# Fitting a nanobody to a Caedibacter DUF4097 protein

A tyrosine sits on one strand of this target, offering a binder both an aromatic ring to lean against and a hydroxyl to hydrogen-bond with. The target is a DUF4097 domain-containing protein from unclassified Caedibacter, possibly a single domain of it. Every structure and outcome here is computed, and none is measured.

Target sequence: MRHYLAILYMLSVSSSVLRASEIDFKEYEDIKKIKIMSDSSDIEITKSSSDNNSARVEYTQESSDPTSCYLTFTQNNDELVILNKKRETSGSSFCHACKVNFRISTPSSTDFEIETGIGNLSMKGMLNSLHFKSGIGDVKLDYDTLPEVSKEIRLDIGKGNVTASFVSKANLRAKVGIPPVFSRFYNEFTETTSDPLHYFVNGNMGWGNFDIKKKSQ

Starting nanobody (VHH): QVKLQQSGGGLVQPGGSLRLSCAASESDYLIFEMGWYRQAPGNQRELVATISSDGFTNYADSVKGRFTISRDNAKNTVYLQMNNLEPGDTAVYYCNLAVLDPRSDIRDYWGQGTQVTVSS

Predicted complex (target, then binder):
Amino acid sequence: MRHYLAILYMLSVSSSVLRASEIDFKEYEDIKKIKIMSDSSDIEITKSSSDNNSARVEYTQESSDPTSCYLTFTQNNDELVILNKKRETSGSSFCHACKVNFRISTPSSTDFEIETGIGNLSMKGMLNSLHFKSGIGDVKLDYDTLPEVSKEIRLDIGKGNVTASFVSKANLRAKVGIPPVFSRFYNEFTETTSDPLHYFVNGNMGWGNFDIKKKSQ
Amino acid sequence: QVKLQQSGGGLVQPGGSLRLSCAASESDYLIFEMGWYRQAPGNQRELVATISSDGFTNYADSVKGRFTISRDNAKNTVYLQMNNLEPGDTAVYYCNLAVLDPRSDIRDYWGQGTQVTVSS
């Protein structure tokens, strides 16, 4: 008892001295979809570990000021809307003044709709639908299971590189618009049109490499 | 279209208190933030305090500890309690409602403004 109290007291003091970045979090119950609209965010999404049914959103403000930026979290029934955007009333003319990074842990079935001006996306262990739109950013996706109902993964990227990995047994369709100059599309999957579809990878990319790969067994 | 109805304000001596309120009409838009801004003559409009739909508050440094923002979600009403007022708080105060429309565009709606005057 006294040992744990002493540790808790020391951690509290150390925490107040060592707060270099403000790592805050929020938790939400009964979320089926998360919508993120951001000027600049790096976003990491993983499935929750165990039987946790809550969505946990950790966030770190790198260059955000509440007088210049909206940073809001709004639950509307089973949808969480996260905004990180420059206010209309801001005196700053520079875009990207509002940078917040997110680390999100949710049930694997949580769907995401994400729009960011600049920022990278990493998503692992999910079994969901995704729409990711960015001006500039790299995307790394790792889907290691077969869904019972087909999932749409739509990526609309101005400039960046995509690596999307799927379990090797998946029946996958890809329809990604990529110009032939300064860009490469590589897809290790061949759709079996007579079988149910597991994944539909859709979208567009202006500049960069788009790789759809099989995960090793 | 959202309509905002402000009340409160007036003339007060330094050290005094005022409470502003602002009621928003019902709307199908998603309200994600309500707030108060102020504008003194010759200055640009500046943020005073905001409150998000989940109750998280932000304050300008100049009012922190003296002003308190609160909301009544059932009535779509936001309040600003202003204590220990200073002459520098003299301004027209505007309530603000920030919403997300169905096309995912952010829209700001503004109240008509109310004068707060702190005279020495």

Residues are numbered sequentially along each chain, without an antibody scheme. The tyrosine is target Tyr70, initially surrounded by binder Phe32 and Glu33 from the CDR1 loop and Ala98, Ile106 and Asp108 from CDR3. CDR2 reaches target Lys26, Pro66, Thr72 and Thr74, while the framework meets target loop residues Thr67, Arg87 and Thr89.

All mutations are in the binder, and each mutant is built on and compared with the incumbent, the best design so far.

## 1. What happens with F32G, N58W and D108N?

Prediction: The mutant is a far poorer predicted binder, and the starting design stays.

In the incumbent, Phe32 rests against target Tyr70, Thr72 and Leu83, Asn58 meets target Pro66, and Asp108 hydrogen-bonds to Tyr70. Glycine removes a broad packing surface and tryptophan adds considerable bulk. Either could hurt, but the mutant cannot be placed reliably, so its contacts are unknown.

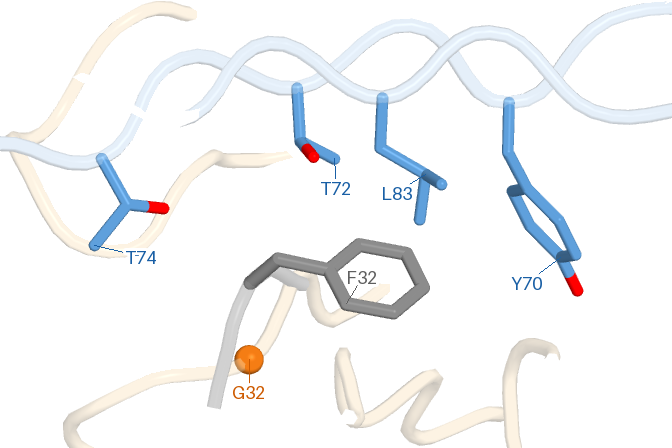
F32G beside target Tyr70, Thr72 and Leu83, with the old side chain gray, the new one orange and target residues blue. Throughout, dashed lines are the polar contacts of just the one model drawn; some don't hold up in repeat predictions, and the text doesn't count them.

## 2. How do L30F, E33N and S52P fare?

Prediction: They come out far behind and are dropped.

Binder Leu30 normally lies against target Thr74, Asn76 and Val81, Glu33 forms a salt bridge with target Arg87, and Ser52 touches target Thr72. No dependable pose emerges. Neutral asparagine cannot keep the salt bridge, while phenylalanine may crowd its site and proline may distort CDR2.

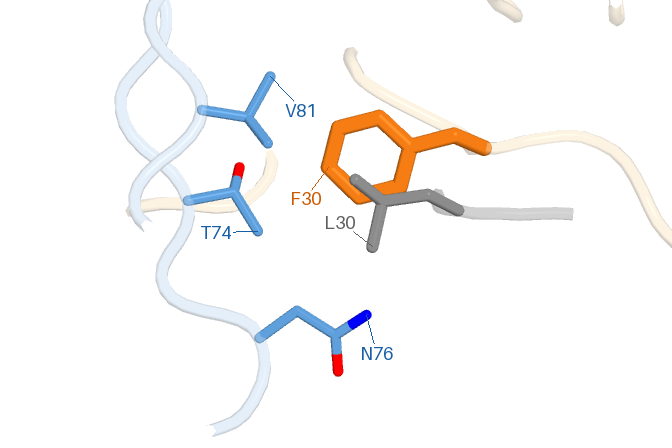
L30F with target Thr74, Asn76 and Val81.

## 3. What follows from F56E, S104N and D108E?

Prediction: The modelled interface improves, and all three mutations enter the incumbent.

In CDR2, Phe56 only grazes target Lys26, whereas Glu56 forms a salt bridge with it, joining binder Asp54. In CDR3, Asn104 keeps serine's hydrogen bond to target Lys35 and its packing against target Met37. It also packs against Lys35 and hydrogen-bonds to target Glu113. An amide both donates and accepts hydrogen bonds, which plausibly suits these oppositely charged neighbours.

Binder Glu108 retains the bond to target Tyr70 and, in this model, avoids aspartate's close approach to target Glu88. No single mutation can claim the gain.

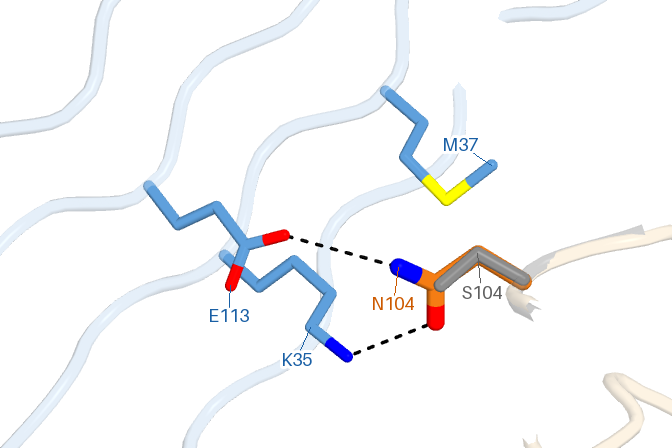
S104N with target Lys35, Met37 and Glu113.

## 4. Where do F32L, E33D and S53P lead?

Prediction: This is a much poorer predicted binder, so the incumbent holds.

With no trustworthy pose, the old contacts are the only guide. Leucine lacks the ring that binder Phe32 lays against target Tyr70, aspartate shortens the reach toward target Arg87, and proline removes the hydroxyl of binder Ser53, a hydrogen-bond partner of target Thr74.

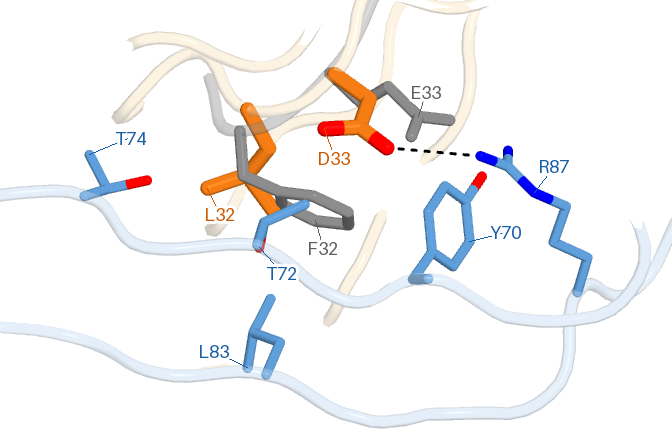
F32L and E33D with target Tyr70, Thr72, Leu83 and Arg87.

## 5. What do L30Y, S53T and D54L do?

Prediction: The mutant falls far behind and is set aside.

Its placement is uncertain. Leucine cannot reproduce the salt bridge from binder Asp54 to target Lys26, and the larger tyrosine and branched threonine might crowd target Thr74, which both original residues touch.

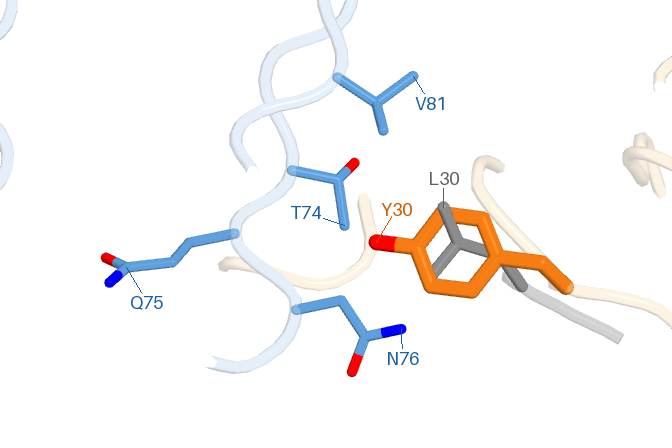
L30Y with target Thr74, Gln75, Asn76 and Val81.

## 6. How does the interface respond to L30P, D54A and N104S?

Prediction: The modelled interface deteriorates sharply, and nothing is kept.

Binder Pro30 loses leucine's packing around target Val81, Ala54 gives up the salt bridge to target Lys26, and Ser104 merely brushes target Lys35 and Met37. Unchanged binder Ser53 and Asn58 also let go of target Thr74 and Pro66, suggesting that the loosening spreads beyond the mutated positions.

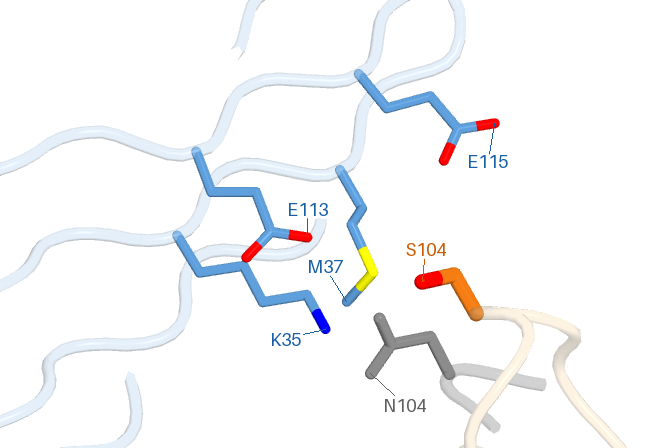
N104S with target Lys35, Met37, Glu113 and Glu115.

## 7. What about E33D, E56F and N104S?

Prediction: This combination trails the incumbent by a wide margin.

Binder Asp33 still pairs with target Arg87, which gains a hydrogen bond from binder Thr50. However, Phe56 trades a salt bridge for packing against target Lys26, Tyr59 and Leu71, and Ser104 loses the bond to target Glu113. Packing against target Asn76 and Pro66 also goes. The new contacts apparently fail to repay these losses.

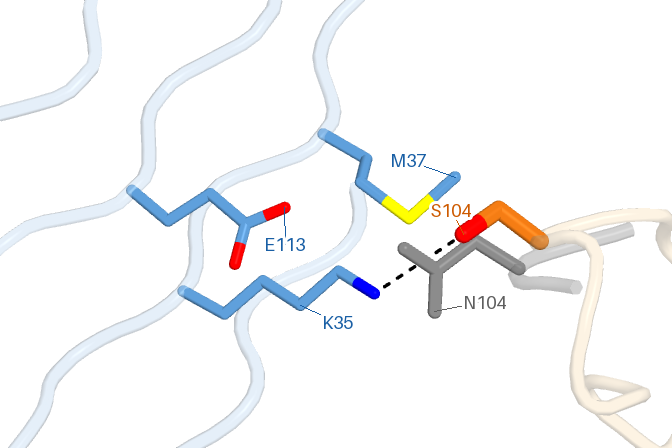
N104S beside target Lys35, Met37 and Glu113.

## 8. What comes of F32V, T50K and D54R?

Prediction: Predicted binding is far poorer, and the incumbent stands.

Binder Thr50 lies at the edge of target Arg87, and Asp54 pairs with target Lys26, so both CDR2 replacements could set positive charge against positive charge. Valine also shrinks the surface offered to target Tyr70. These remain inferences, since the mutant finds no convincing pose.

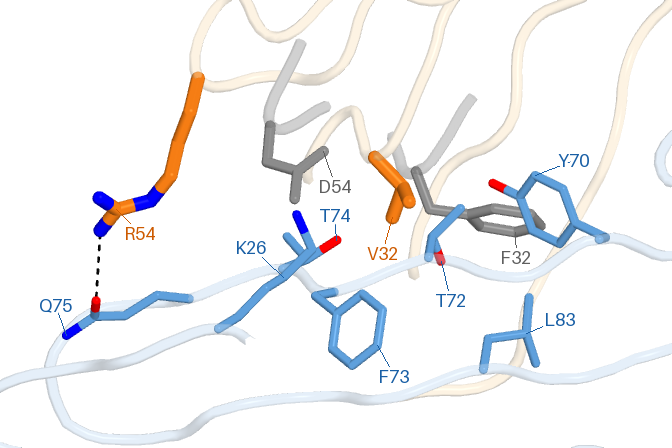
F32V and D54R with target Lys26, Tyr70, Thr72 and Leu83.

## 9. How do L30E, E33D and N104S compare?

Prediction: They land far behind and are discarded.

Binder Glu30 only skims target Thr74 and Asn76 and leaves Val81, as might be expected when a charge replaces a hydrocarbon. Asp33 preserves the salt bridge to target Arg87, but Ser104 again lacks the bond to target Glu113, and binder Asn58 parts from target Pro66.

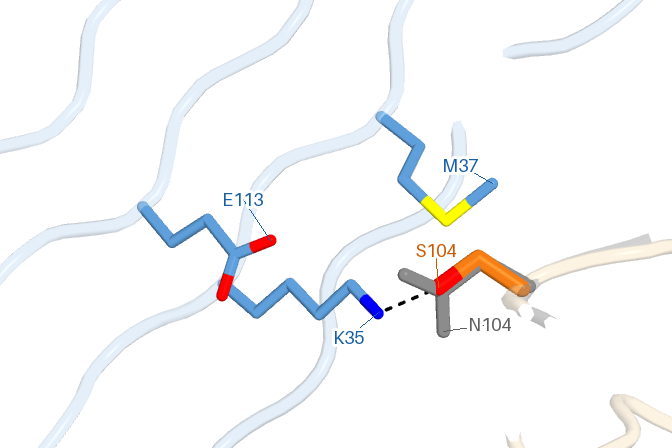
N104S near target Lys35, Met37 and Glu113.

## 10. What is the effect of S52A, V99T and D105K?

Prediction: The mutant is a better predicted binder and becomes the incumbent.

The contacts do not readily explain why. In CDR2, Ala52 touches target Thr72 more lightly than serine does, and CDR3 positions 99 and 105 make no lasting target contact before or after. Binder Leu100 shifts from target Met37 to Leu83, so an indirect adjustment of CDR3 is one possibility.

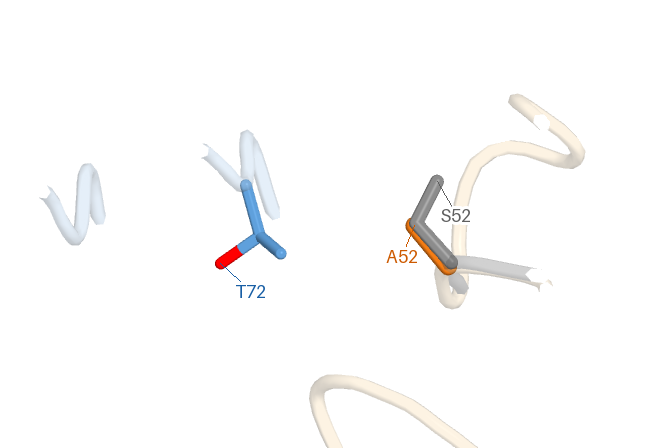
S52A with target Thr72.

## 11. What happens with A52K, D54E and E56R?

Prediction: The mutant comes out far behind, leaving the incumbent in place.

Binder Asp54 and Glu56 both pair with target Lys26 in the incumbent. Arginine reverses one charge, glutamate lengthens the other side chain, and binder Lys52 adds a positive charge nearby. Repulsion is plausible, although the pose is too uncertain to show it.

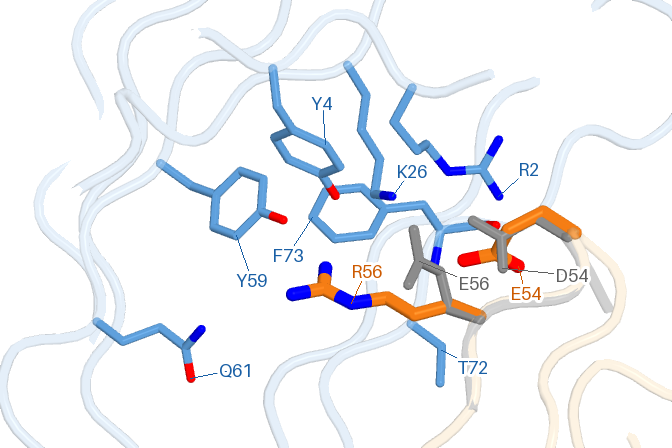
E56R and D54E, with the mutant laid onto the earlier design's pose, near target Arg2, Lys26 and Tyr59.

## 12. Where do L30N, I31Q and D54L leave the design?

Prediction: The modelled interface deteriorates greatly, and none is retained.

Binder Asn30 keeps target Thr74 but loses Asn76 and Val81, while Gln31 gives up isoleucine's faint touch on Thr74. Leu54 exchanges the salt bridge to target Lys26 for a glancing contact with target Phe73. The chemistry seems misplaced, with a polar group at a packing site and a hydrocarbon where a charge pairs.

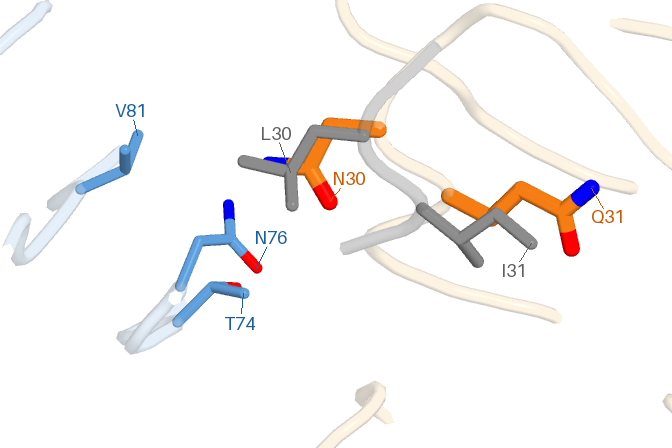
L30N and I31Q with target Thr74, Asn76 and Val81.

## 13. What follows from D54E, N58D and I106F?

Prediction: The result is a far poorer predicted binder, which is not kept.

No reliable arrangement is found. Phenylalanine may fit badly where binder Ile106 meets target Tyr70 and Lys85, and Asp58 puts a charge at the contact with target Pro66. Glu54 remains acidic, so any cost there would presumably come from its length.

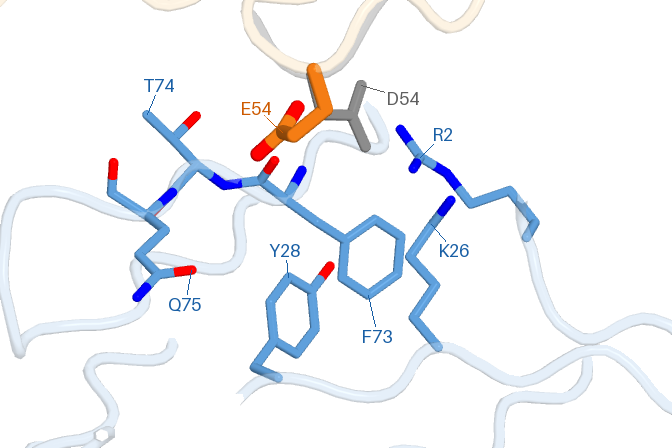
D54E, with the mutant laid onto the earlier design's pose, near target Lys26, Phe73 and Thr74.

## 14. How do A98G, N104D and I106V fare?

Prediction: These CDR3 mutations finish far behind the incumbent.

Binder Gly98 and Val106 are both smaller, and both lose target Tyr70, although valine keeps target Lys85. Asp104 gains a salt bridge to target Lys35 but faces target Glu113 with a like charge in place of a hydrogen bond. Lost packing and repulsion may together outweigh the new pairing.

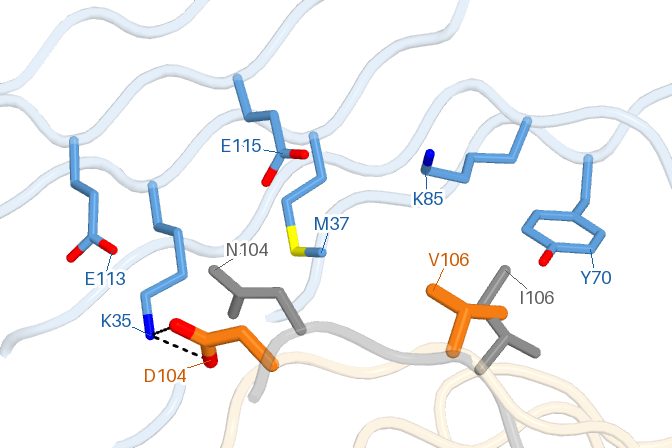
N104D and I106V with target Lys35, Tyr70, Lys85 and Glu113.

## 15. What do I31F, F32G and I106A bring?

Prediction: Modelled binding is much poorer, and the incumbent remains.

Binder Phe32 and Ile106 both pack against target Tyr70, and both are cut back. A new ring at position 31, which in the incumbent scarcely reaches target Thr74, apparently cannot compensate. The mutant has no credible pose in which to check this.

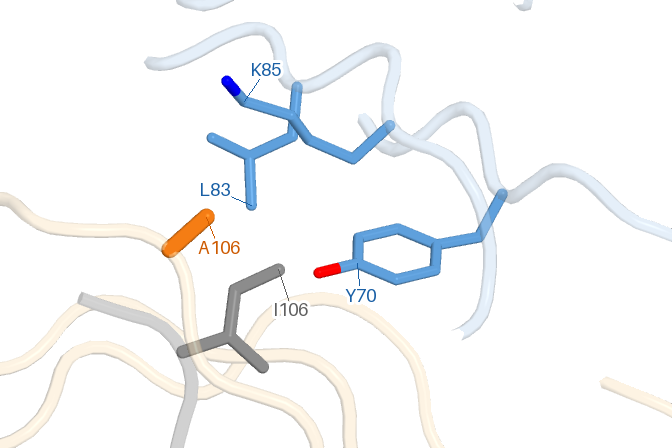
I106A with target Tyr70, Leu83 and Lys85.

## 16. What comes of S53M, E56Y and A98M?

Prediction: The modelled interface deteriorates, so the mutations are dropped.

Binder Met53 replaces a hydrogen bond to target Thr74 with packing, and Tyr56 loses the salt bridge to target Lys26. Met98 still touches target Tyr70, but binder Glu33 and Ile106 no longer do, perhaps because the longer side chain displaces them.

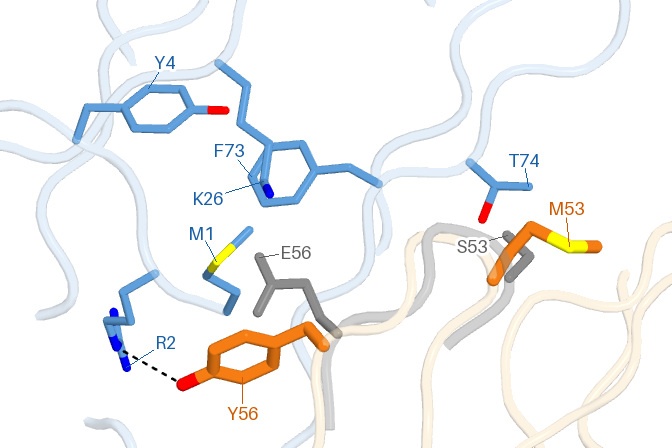
S53M and E56Y with target Lys26, Phe73 and Thr74.

## 17. How does the design respond to G55N, A98P and N104P?

Prediction: It comes out behind, and the incumbent is unchanged.

Binder position 55 makes no persistent target contact either way, and Pro98 preserves packing against target Tyr70. Pro104 keeps target Met37 but loses the hydrogen bonds to target Lys35 and Glu113. That loss, or tighter limits on loop shape, could account for the decline.

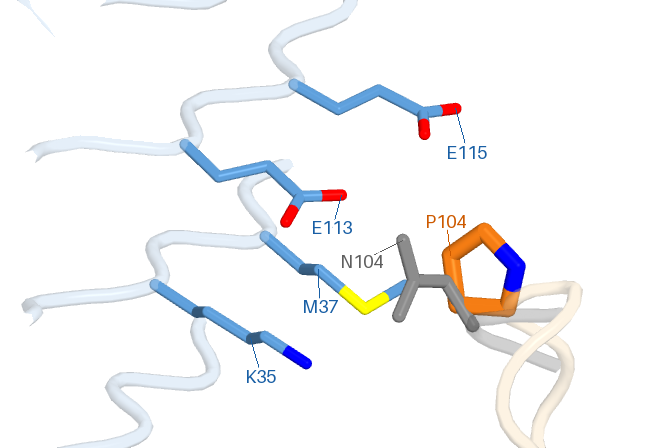
N104P with target Lys35, Met37 and Glu113.

## What does this target want from a binder?

The overall best is mutant 10, a far better predicted binder than the start, with a confidently modelled interface. It carries S52A, F56E, V99T, S104N, D105K and D108E.

Final sequence: QVKLQQSGGGLVQPGGSLRLSCAASESDYLIFEMGWYRQAPGNQRELVATIASDGETNYADSVKGRFTISRDNAKNTVYLQMNNLEPGDTAVYYCNLATLDPRNKIREYWGQGTQVTVSS

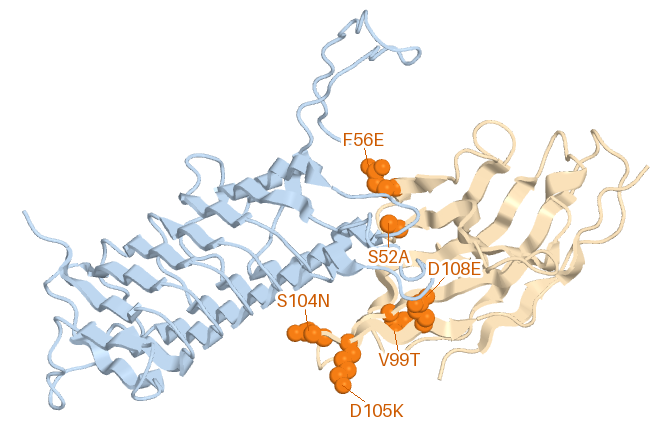
The whole final complex, with the target pale blue, the binder pale orange and side chains that differ from the start as orange spheres.

Because mutations come in groups, preferences at single positions are inferences. Around target Tyr70, the predictions favor close packing from an aromatic Phe32, a small Ala98 and a branched Ile106, plus a hydrogen bond from Glu108. That glutamate lies near target Glu88 in the final model, so some repulsion may remain. Hydrophobic binder Leu30 and Leu100 cover target Val81 and Leu83, Asn58 meets target Pro66, and framework Tyr37, Leu47 and Trp110 rest on the target's loops.

Among polar contacts, the predictions favor acidic Asp54 and Glu56 facing target Lys26, Glu33 facing target Arg87, a small hydrogen-bonding Ser53 at target Thr74, and a neutral amide, Asn104, bridging target Lys35 and Glu113. They disfavor combinations that strip packing from Tyr70, replace binder Leu30, remove or reverse the negative charges facing Lys26, place an acid beside Glu113, or put proline at the loop contacts tested.